# A minibinder against kinesin light chain

The target is kinesin light chain from Rotaria, possibly a single domain of it.

Target sequence: MGEYSKALSSYERSLEIKKIALPPNHPDLASSYVNIGTVYAKKGEYSKALSSYERSFEIRKIALPPNHPDFAQSYNNIAVVYDNMGEYSKALTYYEKAQEIWKKSLPPTHPHIAMVKTNIEDVKKKM

Starting binder: SKEELEERYERYKELAIAFFKLAVRLAGEGDVDDPFDREELANFIFQAASFARKAERTRRLLQ

In silico complex, binder last:
């Protein structure tokens, strides 16, 4: 727990420097928000994790084509948080969005394919 | 059922290993200055650890 707070402080300081140095829709800002969101998710602070992941998603929407694999990762990250919150119907929706993109962009043997299939199966058992 | 838990255990273990291998490969071949590569590395490590914990939890239920 204390290590996550130190990591979070470091990421937030780095983010503030990047906001001054970079255009507002720069990919490095999106990556910073993902890292912050992941730390919040590890701490169990799911609302803050969602806010960070959604901020990253909005930046990437401007910078990337609609079927870019990073959108699948964004959808999966959001789904995992909803899954941990017990919002299984929302989690399933986002897992299925991630799966659709990855099936089009990755070979069927890619670990992301197996992961999202497993996550969908697991969440359906909780519904 | 015990059979279902065994299938889950193997699946979680395989996923943990797969993401660990992706993390190792990216750490060796990636660009440390590329923010996407840094993000992907963190994600692969997180997924590997998450599935490893699920595998261990499932293994304990089988004992």
């Amino acid at each position: 727990m204390g290590e996550y707070s130190k990591a979070l402080s470091s990421y937030e300081r780095s983010l503030e420097i990047k906001k001054i140095a970079l255009p507002p829709n720069h990919p490095d800002l999106a990556s910073s928000y993902v890292n912050i969101g992941t730390v919040y998710a590890k701490k169990g602070e799911y609302s803050k994790a969602l806010s960070s992941y959604e901020r990253s998603f909005e930046i990437r929407k401007i910078a990337l084509p609609p079927n870019h694999p990073d959108f699948a990762q964004s959808y999966n990250n959001i789904a995992v948080v909803y899954d941990n919150m017990g919002e299984y119907s929302k989690a399933l929706t986002y897992y299925e969005k991630a799966q659709e993109i990855w099936k089009k962009s990755l070979p069927p043997t890619h670990p992301h394919i197996a992961m999202v299939k497993t996550n969908i199966e697991d969440v359906k058992k909780k519904m | 059922s015990k059979e279902e838990l065994e299938e889950r255990y193997e699946r979680y273990k395989e996923l943990a290993i797969a993401f660990f291998k992706l993390a190792v490969r990216l750490a060796g071949e990636g660009d440390v200055d590329d923010p996407f590569d840094r993000e992907e590395l963190a994600n692969f490590i997180f997924q590997a650890a998450s599935f490893a914990r699920k595998a261990e939890r499932t293994r304990r239920l089988l004992q």

Every structure here, and every gain, loss or lack of change in binding, is a computed estimate rather than a measurement.

## Contacts along both binder helices

Round 1 combines Y12K, L15I and F36M. What they do, basically, is sharply reduce predicted binding. In the starting design, our first parent, Tyr12 hydrogen-bonds to target Asp122, Leu15 rests on target Ala114, Met115 and Thr118, and Phe36 meets target Asp70. The variant has no reliable pose, so the cause stays open.

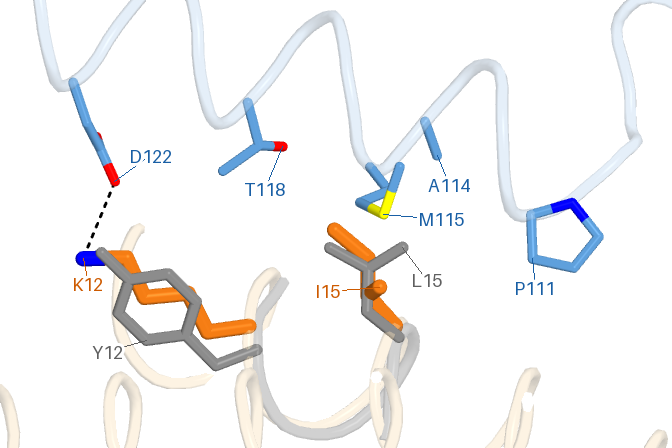
L15I and Y12K near target Met115, Thr118 and Asp122, with old side chains gray, new ones orange and target residues blue. Dashes in these pictures mark polar contacts in a single prediction; some don't hold up in repeat predictions, and the text doesn't count them.

Round 2 tries A18M. The way I see it, this is a predicted loss for binding. Like alanine, methionine touches target Pro111, but binder Pro35 loses its backbone hydrogen bond to target Ser31 while binder Asn43 gains a bond to target Gln73. The extra bulk may shift the binder.

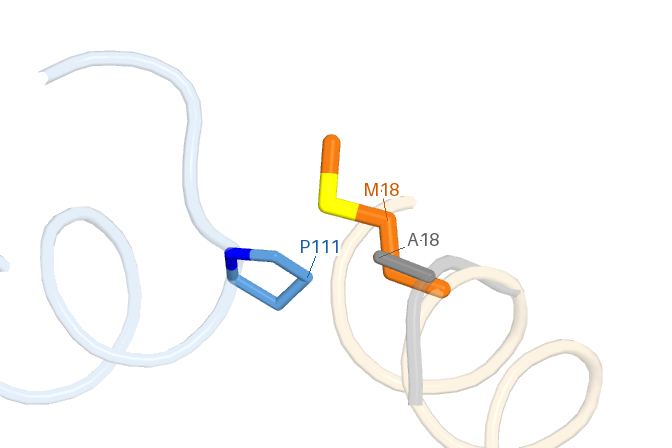
A18M beside target Pro111.

Round 3 changes: E4D, R38L and F46L. Predicted effect on the binder's hold: much looser. The parent's Glu4 has no lasting contact, Arg38 pairs with target Asp28, and Phe46 lies against target Thr38 and Lys42. Removing a charge and a ring together may be costly, but no trustworthy pose emerges to check.

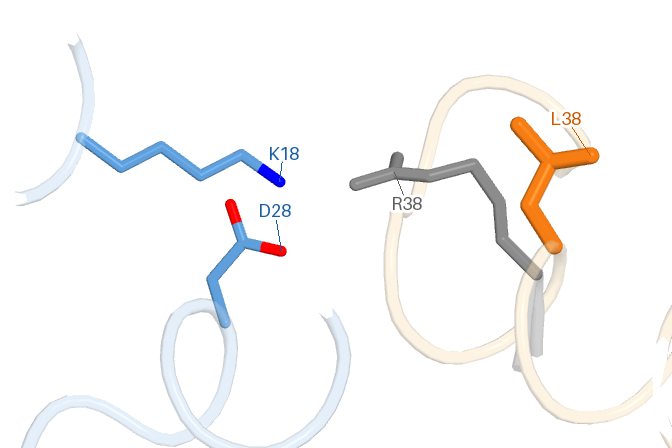
R38L laid onto the parent's pose, near target Lys18 and Asp28.

## The middle of helix 2 and its surroundings

In round 4, the Q47Y form is predicted to grip the target more tightly. Tyrosine keeps glutamine's contact with target Met115 and adds a hydrogen bond to target Asn77. A ring tipped with a hydroxyl seems to suit this mixed nonpolar and polar patch, even though binder Pro35 and Phe36 lose contacts with target Ser31 and Asp70. This becomes the parent.

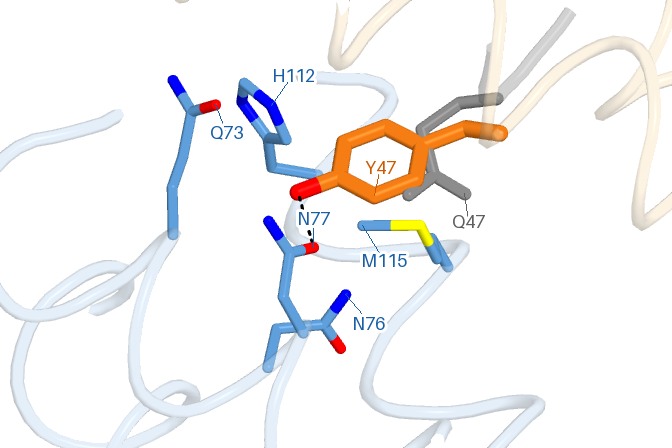
Q47Y among target Asn77, His112 and Met115.

As for L22R, R38F and I45V in round 5, the binder ends up with worse predicted binding. Arg22 keeps leucine's contact with target Pro111 and adds His110. Phe38 leaves behind a like-charge approach to target Lys18 and meets target Tyr11, while Val45 loses a faint touch on target Lys42. These contacts do not explain the loss.

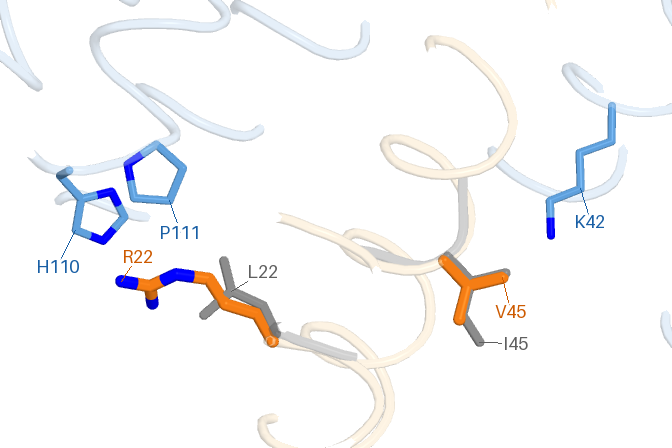
L22R and I45V near target Lys42, His110 and Pro111.

Round 6's F19M, P35L and N43M variant is predicted to reduce affinity greatly. Met19 still reaches target Pro111 and Met115 but misses His112, and Leu35 loses proline's contact with target Asp28. Met43 trades hydrogen bonds to target Gln73 and Asn77 for packing on Val34, Thr38 and Gln73. The new packing apparently cannot offset the losses.

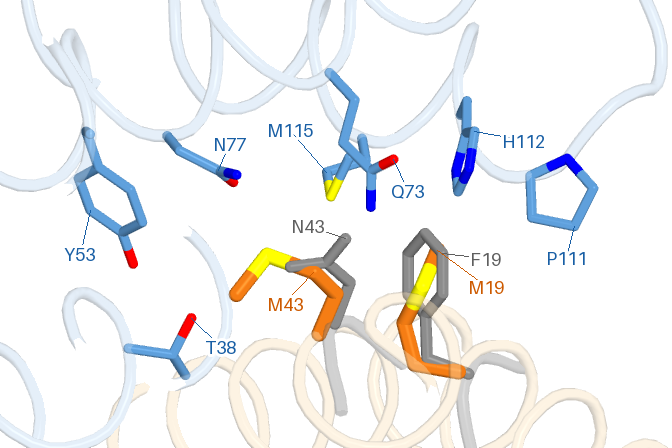
N43M and F19M near target Gln73, Asn77, Pro111 and His112.

Round 7 brings R8Y, R11Y and F46D. What these do is cut predicted binding severely, leaving no dependable pose. The parent's Arg8 sits near like-charged target Lys125, and Arg11 pairs with target Glu121. Asp46 replaces a ring lying on target Thr38 and Lys42 with a short, charged group, one plausible cause.

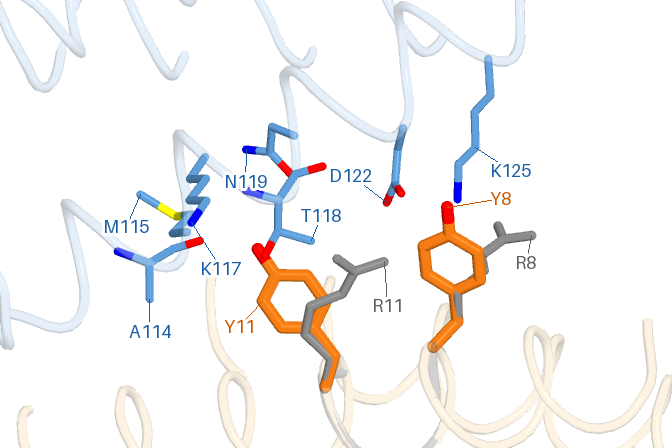
R11Y and R8Y laid onto the parent's pose, near target Thr118 and Lys125.

Round 8 joins R38F, E40Q and S50R, which I read as a predicted gain for binding. Phe38 again swaps the approach to target Lys18 for packing on target Tyr11, and Gln40 turns a glancing contact with target Gln73 into a hydrogen bond. Where serine made no steady contact, Arg50 lies on target Val80, forms a salt bridge with Asp83 and hydrogen-bonds to Asn119. Arginine's long stem and charged tip fit that setting, though the credit is shared. All three carry forward.

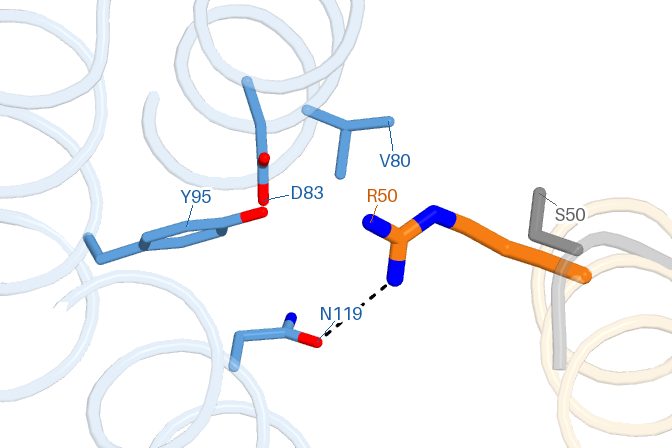
S50R among target Val80, Asp83 and Asn119.

## Around target Pro111 and Met115

Round 9 change: A18Y. Predicted effect on the binder's hold: looser. Tyrosine touches target Pro111, as alanine does, and finds no further partner. Together with methionine's result, this suggests little room for bulk here.

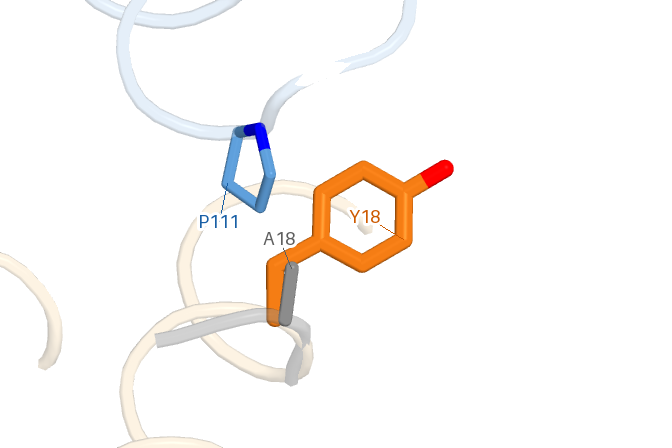
A18Y beside target Pro111.

In round 10, the F19N, F38D and E39Q form is expected to grip far less tightly, and its placement is uncertain. It gives up the binder rings that meet target Pro111, His112, Met115 and Tyr11. It also neutralizes binder Glu39, which forms a salt bridge with target Arg60. Any of these could matter.

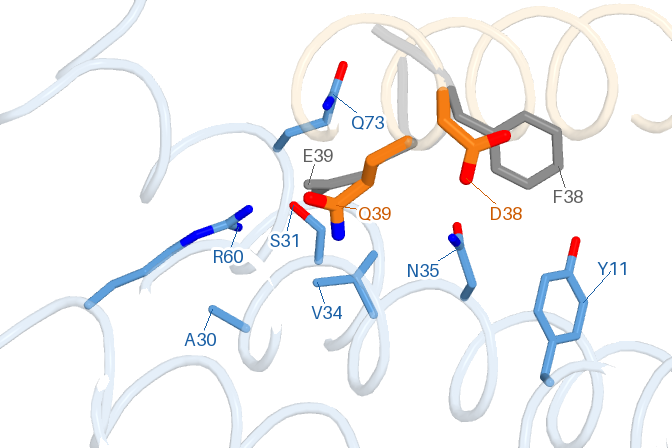
E39Q and F38D laid onto the parent's pose, near target Tyr11, Ser31 and Arg60.

With R8E, L22E and R50Y in round 11, the binder ends up binding worse in the model. Glu8 turns a like-charge approach to target Lys125 into a salt bridge, but Glu22 only grazes target Pro111. Tyr50 keeps target Val80 while losing the polar links to Asp83 and Asn119. Binder Arg11 also loses target Glu121, so the losses seem to outweigh the new pairing.

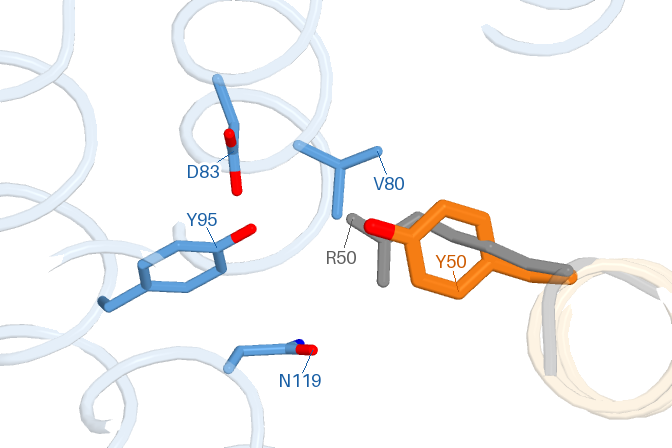
R50Y near target Val80, Asp83 and Asn119.

Round 12's R11S, F19I and L22V variant is strongly affinity-reducing by prediction, with no credible pose. Arg11's salt bridge to target Glu121 cannot form with serine. The smaller, branched side chains at binder positions 19 and 22 may also cover target Pro111 poorly.

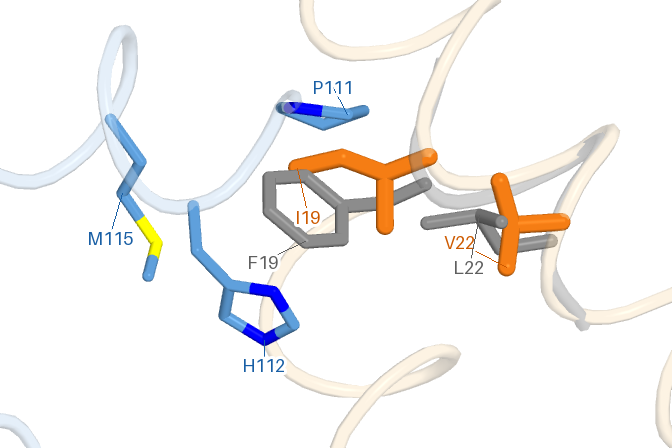
F19I and L22V laid onto the parent's pose, near target Pro111, His112 and Met115.

Round 13 tests R11M, F19I and Y47F. What they do is lower predicted binding drastically. The binder loses the charge that pairs with target Glu121, the ring over target His112 and the hydroxyl that bonds to target Asn77. Without a settled pose, their effects cannot be separated.

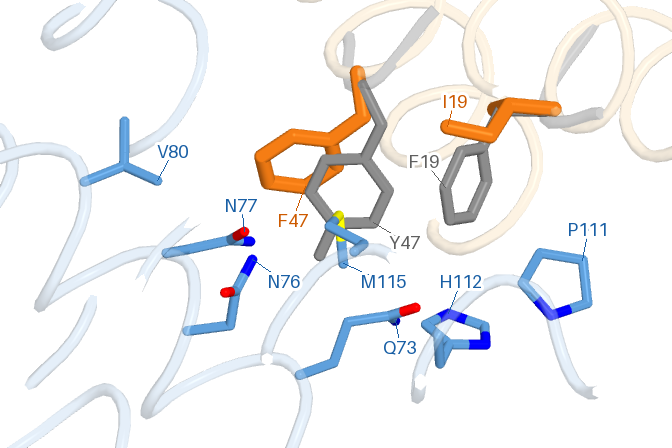
Y47F and F19I laid onto the parent's pose, near target Asn77, His112 and Met115.

Round 14 combines L15K, Y47F and F51M. As I see it, this is a large predicted loss, again without a reliable pose. All three parent residues touch target Met115. Lysine probably fits leucine's largely nonpolar site badly, and Phe47 cannot hydrogen-bond to target Asn77.

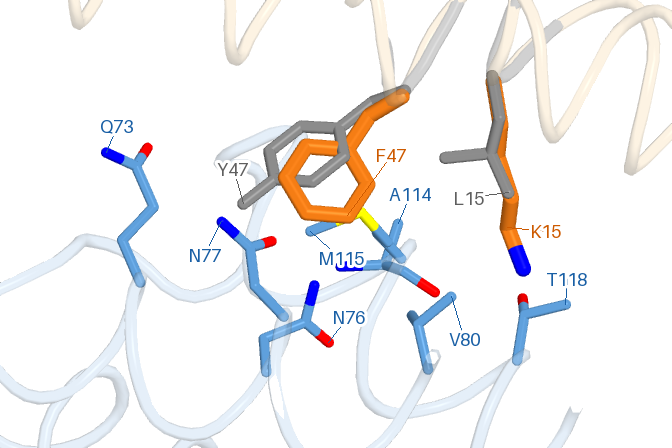
Y47F and L15K laid onto the parent's pose, near target Asn77, Met115 and Thr118.

## Charged positions and their neighbors

Round 15 changes: L22T, E39A and F51M. Predicted effect on the hold: much looser. Thr22 loses target Pro111, and Met51 only brushes target Met115 and Asn119. Ala39 still touches target Ser31 but gives up glutamate's hydrogen bond to it, the packing on Val34 and the salt bridge with Arg60. A new pairing of binder Glu4 with target Lys125 apparently falls short of compensating.

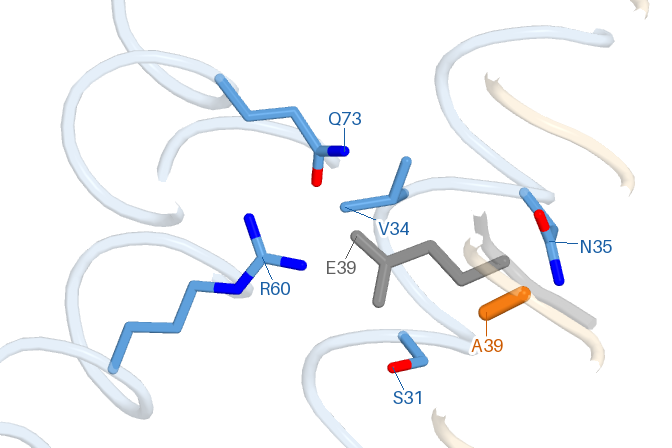
E39A near target Ser31, Val34 and Arg60.

In round 16, the R11T form is predicted to grip about as tightly as the parent, which stays. Threonine keeps the contact with target Thr118 but drops the salt bridge to Glu121. Binder Arg8 takes over that pairing, which may explain why Arg11 seems dispensable.

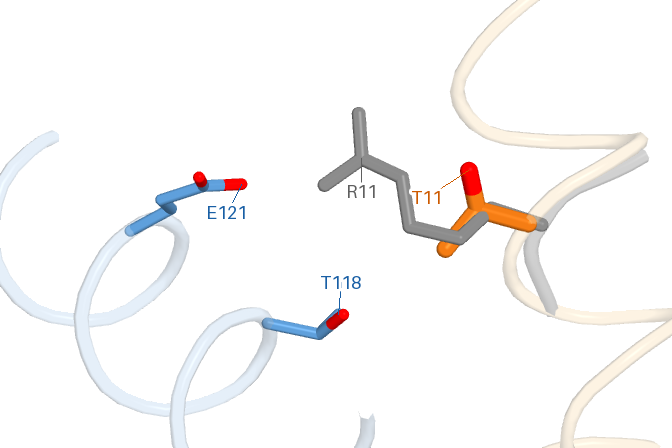
R11T beside target Thr118 and Glu121.

As for F19I, F51T and K54Q in round 17, predicted binding ends up far worse, and the pose is unresolved. Gln54 removes a positive charge near target Lys126, but the other mutations strip two rings from target Met115. Lost nonpolar coverage is a plausible cause.

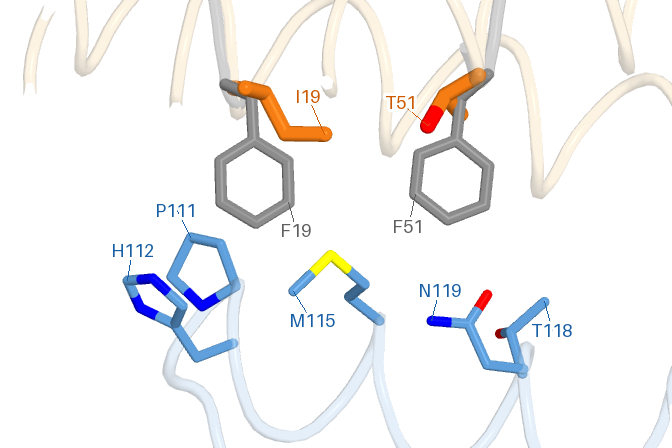
F19I and F51T laid onto the parent's pose, near target Pro111, His112 and Met115.

Round 18's R11T, N43V and A49E variant is affinity-enhancing by prediction. Thr11 now just skims target Thr118. Val43 keeps target Gln73 but loses asparagine's hydrogen bond to Asn77, while binder Tyr47 gains one to target Asn76. Glu49 forms a salt bridge with target Lys42, where alanine had no steady contact. Since R11T alone is neutral, the gain probably involves the other two. This becomes the parent.

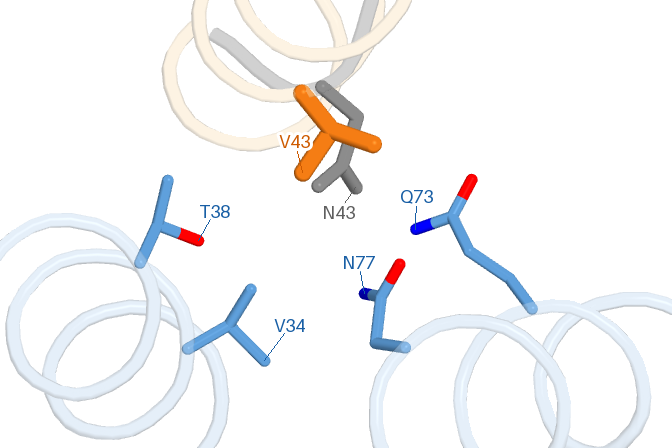
N43V near target Gln73 and Asn77.

Round 19 tries E3R, F36E and F46L. What these do is reduce predicted binding. Binder position 3 makes no steady contact either way. Glu36 loses the ring's contact with target Asp70 and barely reaches Ser31, while Leu46 keeps target Thr38 and Lys42 but misses Val80. Thinner packing is the likely reason.

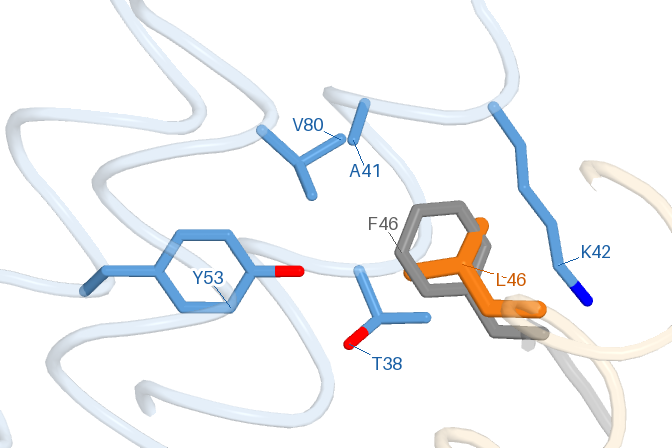
F46L near target Thr38, Lys42 and Val80.

## The whole interface

The best design comes from round 18 and carries R11T, R38F, E40Q, N43V, Q47Y, A49E and S50R. Its modelled interface is confident, and it is predicted to bind far better than the start.

Final binder: SKEELEERYETYKELAIAFFKLAVRLAGEGDVDDPFDFEQLAVFIFYAERFARKAERTRRLLQ

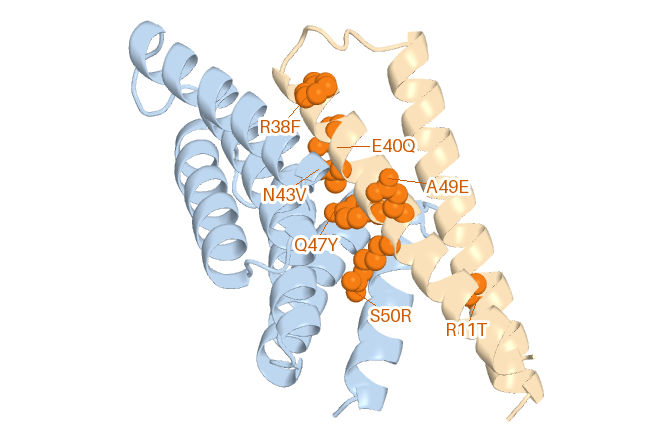
The final complex, with the target pale blue, the binder pale orange and side chains that differ from the start as orange spheres.

The predictions favor nonpolar coverage of target Pro111, Met115 and Thr118, supplied by binder Leu15, Phe19, Leu22 and Phe51, with Tyr12 bonding to target Asp122. They favor tyrosine at binder position 47, spanning target Met115, Asn76 and Asn77, and rings at 36, 38 and 46 against target Asp70, Tyr11 and the Thr38, Lys42 and Val80 patch. Complementary charges complete the fit: binder Glu39 with target Arg60, Glu49 with target Lys42, and Arg50 with target Asp83.

Single mutations support Tyr47, a small residue at 18 and threonine as a tolerated choice at 11. The other preferences are inferred from contacts and combined mutations. On that evidence, the predictions argue against bulk at binder position 18, against shrinking or charging the nonpolar core, and against removing the charges at 39 and 50.